Notebook on a minibinder for CsgE from Flavobacterium

The target was CsgE, the curli production assembly/transport component from Flavobacterium; the chain used may be one domain of it. CsgE is an accessory protein in the secretion of curli, the amyloid fibres that some bacteria build on their surface. Every structure and every outcome below was computed, and none was measured in an assay.

Target sequence: MKEVPEDGLELTGLVFDETKTKFGKDFYDLFYTEYGKINKKANKIVKLTEELTIGRNTKMTIFVDTDMISEFIIKPDEDYLTYMAQESANAVFKHFKNLERQSEQIIRY

The site on the target combined three kinds of surface. A loop running from P5 to L14 offered D7, L9, L11 and T12. Next to it lay a strand with V15, F16 and D17, followed by E18 and T19. A helix contributed K25, Y28, D29, Y32 and T33, and N43, I45 and K47 completed the edge. The surface was therefore greasy in patches, with acidic residues between them and a few lysines nearby.

The binder was an 81-residue minibinder with three helices.

Starting sequence: NARLARLFERHARFVRRLGDPEGLINAVLYLIMLIPDPAIRRQARRDLRRLVRAYRAQPSDEGFDELVDFGRRIIRRYLPQ

Co-folded model of the target and the binder:
């Protein structure tokens, strides 16, 4: 259980942009929006990185702190990027819920 | 430290364009959490609270710039090289 500090200073899901291409940046913009809709209370850092692959495509990787959550090839297709942004935001949210469950489950064996 | 400064500046420009000042406040708070000295970290958090309270009471481009400048100073003065 997490409480909002009285001073209104709570880390609420910072997303750093280390993308390198126009379509990578387009994905970051979409992801930032989708992630903000569903993740109101995360106190971890999300980072989006982009690496060149074979054939001049780029690979998007999404980290929560040091954990790699998602990895896929960027495509110049707005519907694809929108879908991947939604799916990636959901994957990060599920990751947070799994971490929260693990921290709570030790005693009930 | 140059990489963190570039990331911070890129983030600040993005959240300004998006109209999301809370995103900037998040980034500055993250920088404060990286300060090694707990006394400096506590003072920085108090200073941020004052800036944020003033900004939320009367949002302005100048107030936003003050928050950005505060983040820049944390990186330059208080974070390890």
């Amino acid at each position: 259980m997490k409480e909002v500090p009285e001073d209104g200073l709570e880390l609420t899901g910072l997303v750093f942009d280390e993308t390198k291409t126009k379509f990578g940046k387009d994905f970051y913009d979409l992801f930032y929006t989708e992630y903000g809709k569903i993740n109101k209370k995360a106190n971890k850092i999300v980072k989006l990185t982009e690496e060149l692959t074979i054939g001049r495509n780029t690979k998007m990787t999404i980290f929560v702190d040091t954990d790699m959550i998602s990895e896929f090839i960027i495509k110049p297709d707005e519907d694809y990027l929108t879908y991947m942004a939604q799916e990636s935001a959901n994957a990060v949210f599920k990751h947070f819920k799994n971490l929260e469950r693990q921290s709570e489950q030790i005693i009930r064996y | 430290n140059a990489r963190l400064a570039r990331l911070f500046e890129r983030h600040a420009r993005f959240v300004r364009r998006l109209g999301d000042p809370e995103g900037l406040i998040n980034a500055v708070l993250y920088l404060i959490m990286l300060i090694p000295d707990p006394a400096i970290r506590r003072q920085a958090r108090r200073d941020l609270r004052r800036l944020v309270r003033a900004y939320r009471a009367q949002p302005s481009d100048e107030g936003f710039d003050e928050l950005v400048d505060f983040g820049r100073r944390i990186i330059r003065r208080y974070l390890p090289q």

In the starting model, binder helix 1 lay along the target's strand and helix. There R3 paired with E18, R10 with D17 and R17 with D29, while F14 packed against Y28, D29 and Y32. Binder helix 2 placed N26, L29 and Y30 over the target's L9 to F16 stretch, and binder helix 3 brought R45, L48, R49 and V52 to D7 and L9. Each mutant below was compared with the parent sequence, meaning the best design at that point.

1. Mutant 1 carried N26→S, in binder helix 2. N26 had packed on the target's T12 and hydrogen-bonded to both its side chain and its backbone. The N26→S variant's engagement with the target likely intensified, and it became the parent sequence. S26 kept both hydrogen bonds and packed on L11, while the binder's R10 gained a hydrogen bond to the backbone of D17. Possibly the smaller polar side chain fitted more closely beside the leucine.

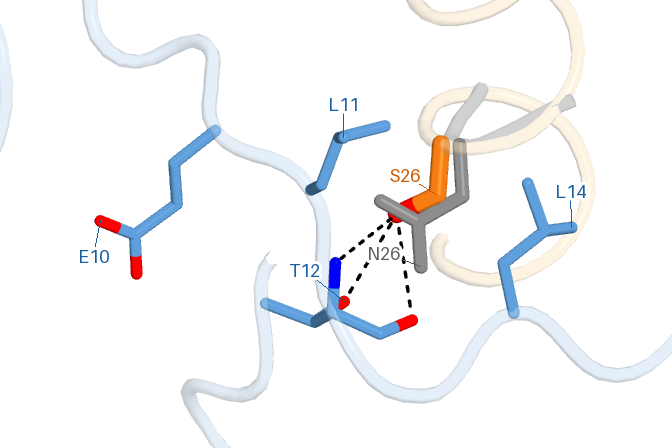
Close-up of N26→S, with the old side chain in gray, the new one in orange and target residues E10, L11, T12 and L14 in blue. The close-ups each come from a single predicted structure, whose polar contacts are dashed; some don't hold up in repeat predictions, and the text doesn't count them.

2. Mutant 2 combined E22→Q in binder helix 2 with R49→F in helix 3. E22 had only grazed the target's T12, and R49 had packed on D7. In the event of E22→Q with R49→F, affinity for the target would probably increase, so both substitutions were carried forward. Q22 hydrogen-bonded to T12 and to the backbone of E10, and F49 still packed on D7. S26 lost its bond to the T12 side chain, and R56 lost one to the backbone of G8. The neutral amide of Q22 may have helped, but the pair was not separated.

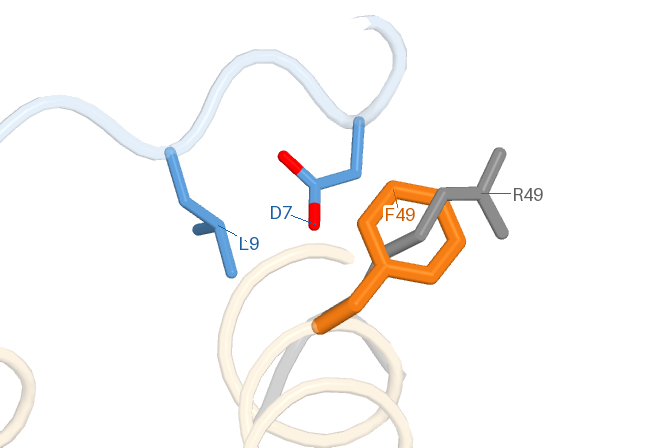
Close-up of R49→F with target residues D7 and L9.

3. Mutant 3 combined R3→I in binder helix 1 with L48→V in helix 3. R3 had formed a salt bridge with the target's E18, with the like-charged K47 close by, and L48 had packed on L9. Introducing R3→I and L48→V gave a large predicted decline in binding, and the parent sequence was kept. The model could not place this complex reliably, so no new contacts could be read. Isoleucine has no charge to offer E18, a likely part of the problem, though L48→V may have contributed.

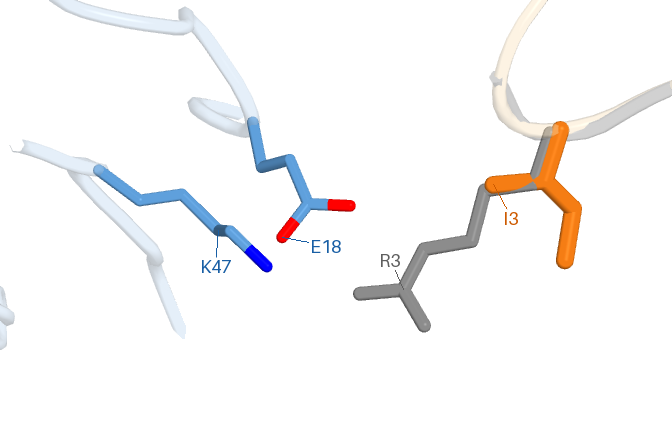
Close-up of R3→I, laid onto the earlier design's pose, with target residues E18 and K47.

4. Mutant 4 combined G23→W with S26→W, both in binder helix 2. G23 had lightly touched the target's L14 and Y32; S26 had packed on L11 and L14 and hydrogen-bonded to the backbone of T12. The G23→W, S26→W variant's engagement with the target likely faded sharply, and the parent sequence stood. The predicted arrangement was too uncertain to interpret. Two large indole rings probably crowded a surface that had been met by very small residues, but neither was tested alone.

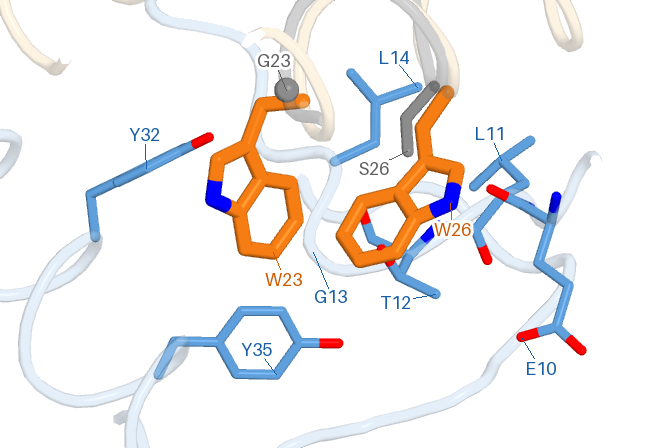
Close-up of S26→W and G23→W, laid onto the earlier design's pose, with target residues E10, L11, T12, G13, L14, Y32 and Y35.

5. Mutant 5 carried R45→V, in binder helix 3. R45 had formed a salt bridge with the target's D7, hydrogen-bonded to the backbone of L9 and packed on L9. In the event of R45→V, affinity for the target would probably decrease by a wide margin, and the parent sequence was retained. No dependable placement of V45 emerged. Valine is uncharged and cannot pair with D7, which plausibly accounts for much of the loss.

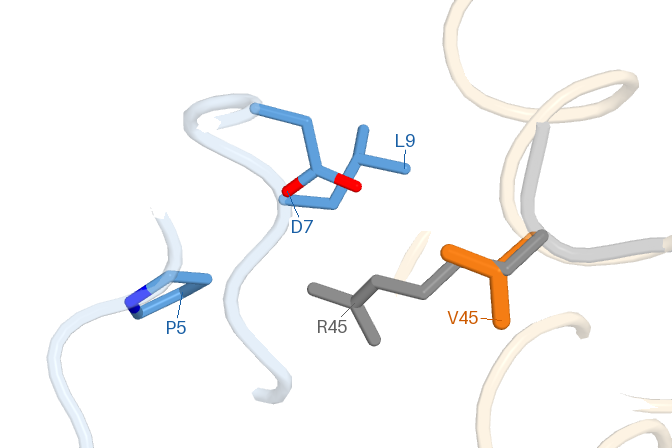
Close-up of R45→V, laid onto the earlier design's pose, with target residues P5, D7 and L9.

6. Mutant 6 combined R10→Q in binder helix 1 with D20→A in the loop that follows. R10 had packed on and formed a salt bridge with the target's D17 and hydrogen-bonded to the backbone of T19, with the like-charged K25 nearby. D20 had hydrogen-bonded to Y32. Introducing R10→Q and D20→A gave a large predicted decline in binding, and the parent sequence did not change. The modelled complex was not trustworthy enough to show replacements. Neutral glutamine cannot form the D17 salt bridge and alanine cannot bond to Y32 through its side chain; either loss might have mattered.

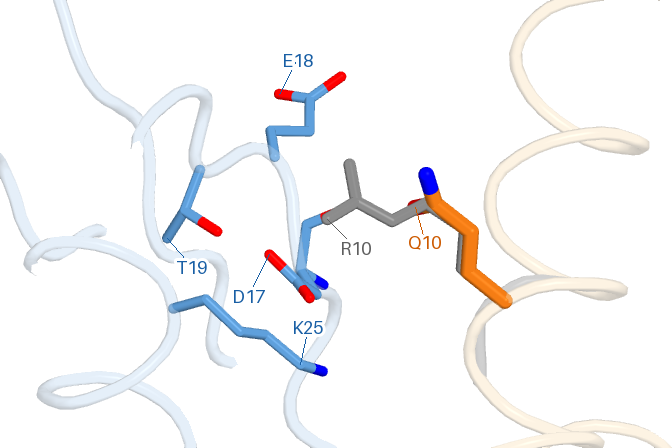
Close-up of R10→Q, laid onto the earlier design's pose, with target residues D17, E18, T19 and K25.

7. Mutant 7 carried R10→S alone, replacing the same arginine and its contacts with the target's D17 and T19. The R10→S variant's engagement with the target likely faded sharply, so the parent sequence remained. S10 held no lasting contact with the target, and the neighbouring H11 lost its hydrogen bond to the backbone of V15. Serine is short and uncharged, so the lost pairing with D17 is the likely reason.

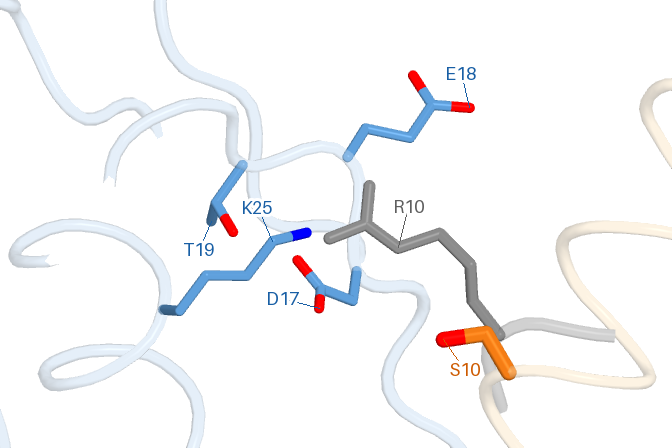
Close-up of R10→S with target residues D17, E18, T19 and K25.

8. Mutant 8 carried H11→M, in binder helix 1. H11 had packed on the target's L14 and F16 and hydrogen-bonded to the backbone of V15. In the event of H11→M, affinity for the target would probably decrease greatly, and the parent sequence held. The position of M11 could not be predicted with any assurance. Methionine suits greasy neighbours but is a poor substitute for histidine's polar ring, so the hydrogen bond to V15 was probably missed.

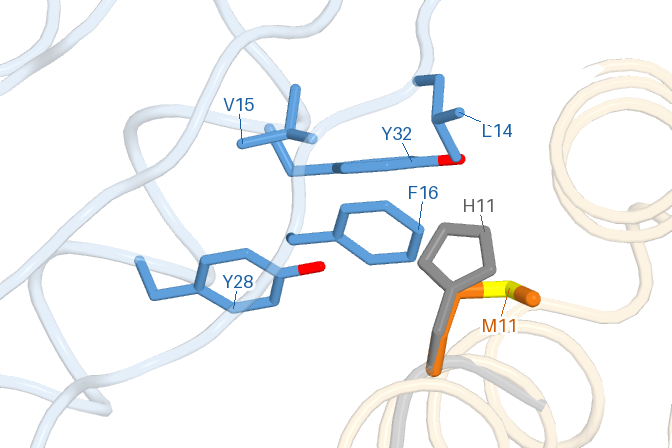
Close-up of H11→M, laid onto the earlier design's pose, with target residues L14, V15, F16, Y28 and Y32.

9. Mutant 9 combined L7→N with H11→I, both in binder helix 1. L7 had packed on the target's E18, while H11 had made the contacts with L14, F16 and V15 described above. Introducing L7→N and H11→I gave a large predicted decline in binding, and the parent sequence was unchanged. Neither new side chain had a reliable location. Isoleucine cannot hydrogen-bond through its side chain, a plausible cost at V15, but the share owed to L7→N is unknown.

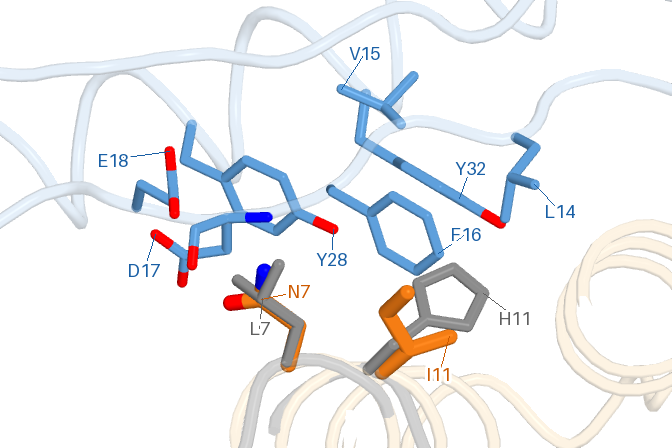
Close-up of H11→I and L7→N, laid onto the earlier design's pose, with target residues L14, V15, F16, D17, E18, Y28 and Y32.

10. Mutant 10 carried S26→T, in binder helix 2, where S26 had packed on the target's L11 and L14 and hydrogen-bonded to the backbone of T12. The S26→T variant's engagement with the target likely faded sharply, and the parent sequence stayed in place. The model gave no clear account of where T26 sat. Threonine keeps the hydroxyl and adds only a methyl group, and the larger asparagine had been accommodated earlier, so the contacts do not explain the size of this drop.

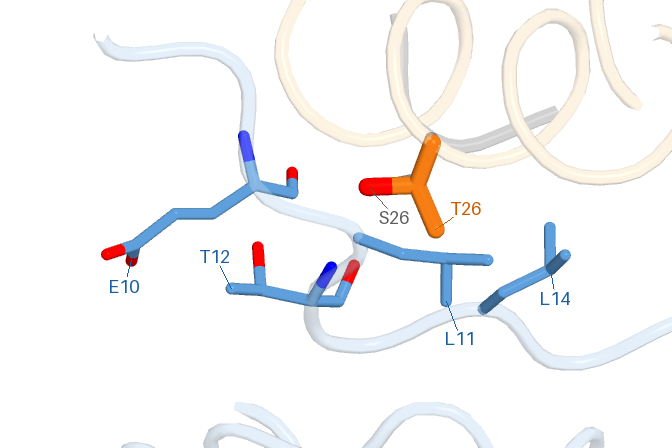
Close-up of S26→T, laid onto the earlier design's pose, with target residues E10, L11, T12 and L14.

11. Mutant 11 carried S26→E, replacing the same serine beside the target's L11, T12 and L14. In the event of S26→E, affinity for the target would probably decrease by a large amount, and the parent sequence was kept. Again the complex was not modelled securely. A longer, negatively charged side chain was probably a poor match for the two leucines.

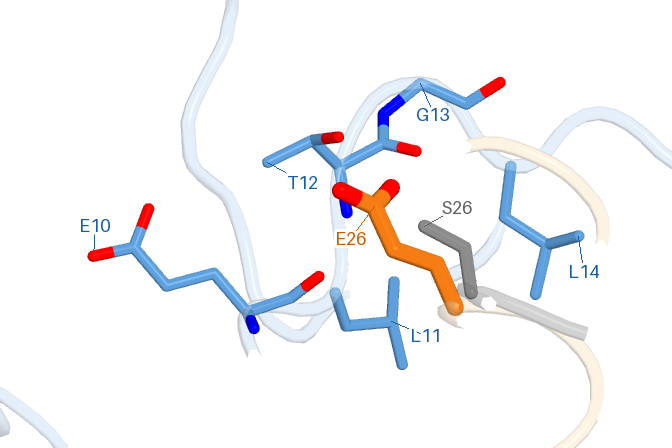
Close-up of S26→E, laid onto the earlier design's pose, with target residues E10, L11, T12, G13 and L14.

12. Mutant 12 carried R3→K, in binder helix 1. R3 had formed a salt bridge with the target's E18, close to the like-charged K47. Introducing R3→K gave a predicted decline in binding, and the parent sequence stood. K3 still formed the salt bridge with E18. The contacts therefore do not explain the loss; they show only that keeping the charge was not enough.

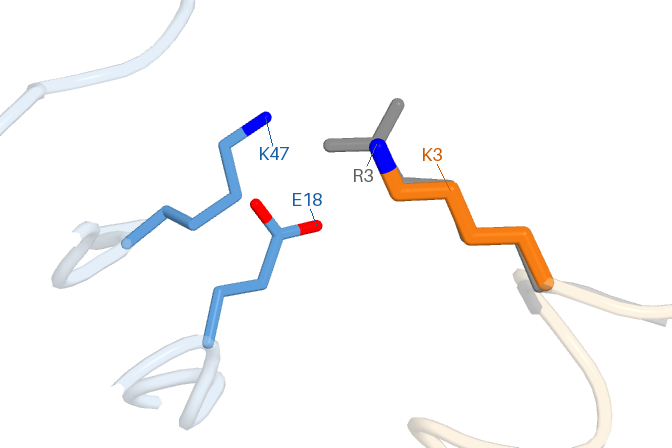
Close-up of R3→K with target residues E18 and K47.

13. Mutant 13 combined S26→R in binder helix 2 with R56→Y in helix 3. S26 had made its usual contacts with the target's L11, L14 and T12 backbone, and R56 had merely brushed G8. The S26→R, R56→Y variant's engagement with the target likely faded sharply, leaving the parent sequence as it was. No firm position was predicted for either side chain. Arginine's bulk and charge probably sat badly beside the leucines, although R56→Y cannot be excluded as a cause.

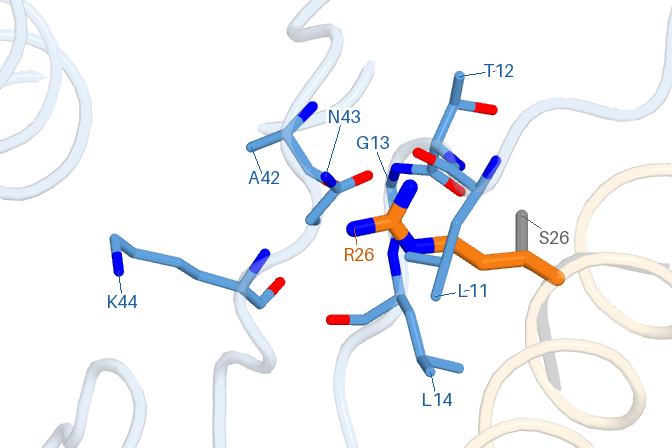
Close-up of S26→R, laid onto the earlier design's pose, with target residues L11, T12, G13, L14, A42, N43 and K44.

14. Mutant 14 carried V15→L, in binder helix 1, where V15 had made slight contact with the target's Y32. In the event of V15→L, affinity for the target would probably decrease greatly, so the parent sequence was retained. The pose was too doubtful to assign contacts to L15. Leucine is only a little larger and equally nonpolar, and so slight an original contact does not explain so large an effect.

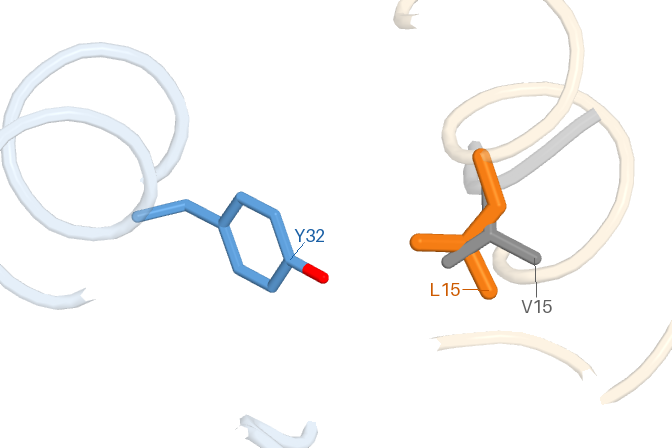
Close-up of V15→L with target residue Y32.

15. Mutant 15 combined M33→R in binder helix 2 with Q58→N in a loop. M33 had lightly touched the target's L11 and N43, and Q58 had no lasting contact. Introducing M33→R and Q58→N gave a predicted improvement in binding, and both entered the parent sequence. R33 hydrogen-bonded to the backbone of N43, while N58 remained free of the target. The polar reach of arginine may have helped, but the two substitutions were never tested apart.

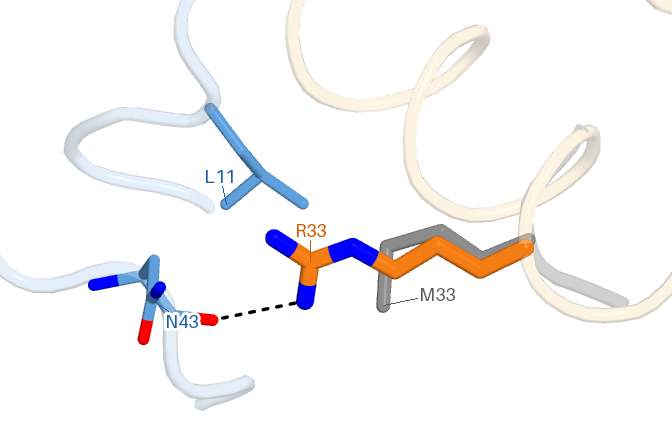
Close-up of M33→R with target residues L11 and N43.

16. Mutant 16 combined L7→Y in binder helix 1 with L48→M in helix 3. L7 had packed on the target's F16 and E18, and L48 on L9. The L7→Y, L48→M variant's engagement with the target likely faded sharply, and the parent sequence was unchanged. The model did not settle on a believable complex. Tyrosine is bulkier than leucine and may have crowded F16, but L48→M could equally have contributed.

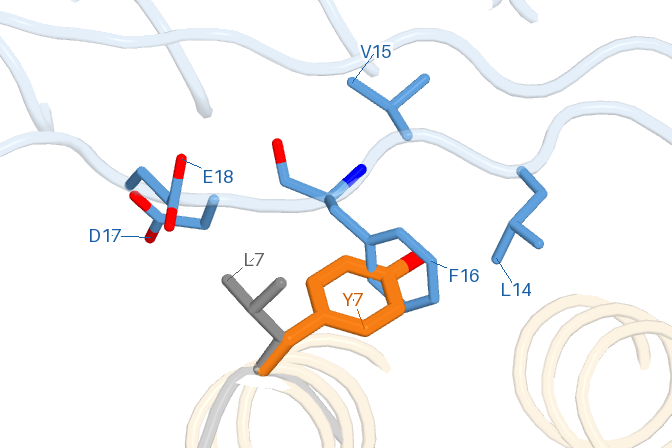
Close-up of L7→Y, laid onto the earlier design's pose, with target residues L14, V15, F16, D17 and E18.

17. Mutant 17 carried L18→K, near the end of binder helix 1, where L18 had packed on the target's Y32. In the event of L18→K, affinity for the target would probably increase, and the substitution was carried forward. K18 formed a salt bridge with D29 and a hydrogen bond to T33. Lysine's positive charge, well matched to the acidic D29, is the likely reason.

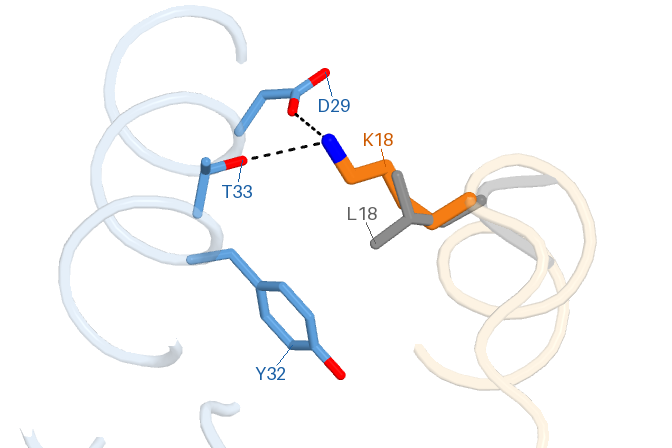
Close-up of L18→K with target residues D29, Y32 and T33.

18. Mutant 18 carried R45→F, in binder helix 3, replacing the arginine that paired with the target's D7 and both packed on and hydrogen-bonded to L9. Introducing R45→F gave a predicted decline in binding, and the parent sequence remained. F45 kept no stable contact. R10 also lost a hydrogen bond to T19, L29 its packing on L11, and F49 its packing on D7. An aromatic ring cannot replace arginine's charge opposite D7, the probable cause.

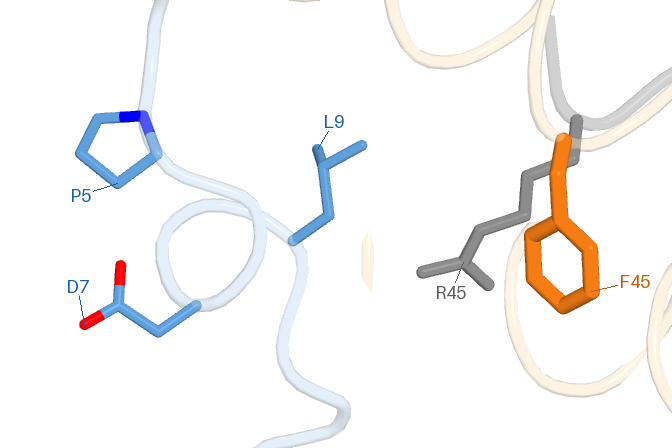
Close-up of R45→F with target residues P5, D7 and L9.

The best design overall was therefore mutant 17, which carried L18→K, E22→Q, N26→S, M33→R, R49→F and Q58→N. It was predicted to bind far better than the starting design, with a confidently modelled interface.

Final sequence: NARLARLFERHARFVRRKGDPQGLISAVLYLIRLIPDPAIRRQARRDLFRLVRAYRANPSDEGFDELVDFGRRIIRRYLPQ

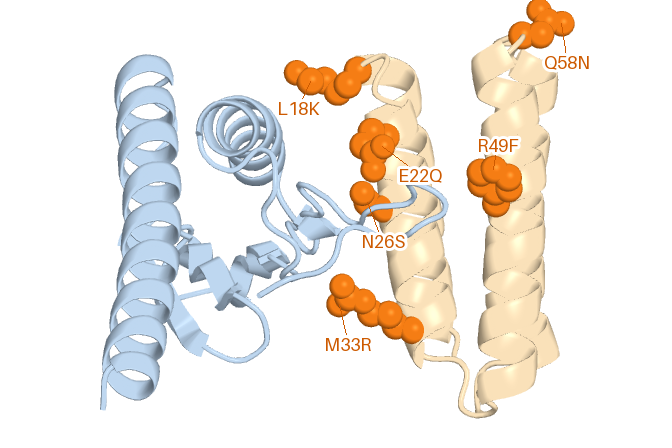
The whole final complex, with the target in pale blue, the binder in pale orange and the side chains that differ from the start as orange spheres.

Taken together, the predictions favor a binder that sets positive charge against this target's acidic residues. Arginine at binder position 10, facing D17, and at 45, facing D7, had the clearest support: each was lost alone at a predicted cost, and no replacement tried there was favored. Lysine at 18 earned its place alone by reaching D29 and T33. At position 3, arginine was preferred even to lysine, for reasons the contacts leave open.

Between those charges, the predictions favor close-fitting, mostly small or nonpolar residues. Position 26, against L11, T12 and L14, did best with serine; asparagine was tolerated, while threonine and glutamate were strongly disfavored, as were tryptophan and arginine in paired mutants. Position 11 favored histidine, which can both pack on L14 and F16 and hydrogen-bond to the V15 backbone. Valine at 15 was best left alone. Leucines at 7 and 48 appear worth keeping, though they were changed only alongside other residues. Glutamine at 22, phenylalanine at 49 and arginine at 33 are reasonable choices with the same reservation. F14, L29, Y30 and V52 supply much of the remaining packing but were never varied, so their importance is inferred from contacts alone.

What the predictions advise against is removing a charge that faces D7 or D17, placing bulk or charge at position 26, and assuming that a conservative swap is safe: R3→K, V15→L and S26→T were all predicted to weaken binding.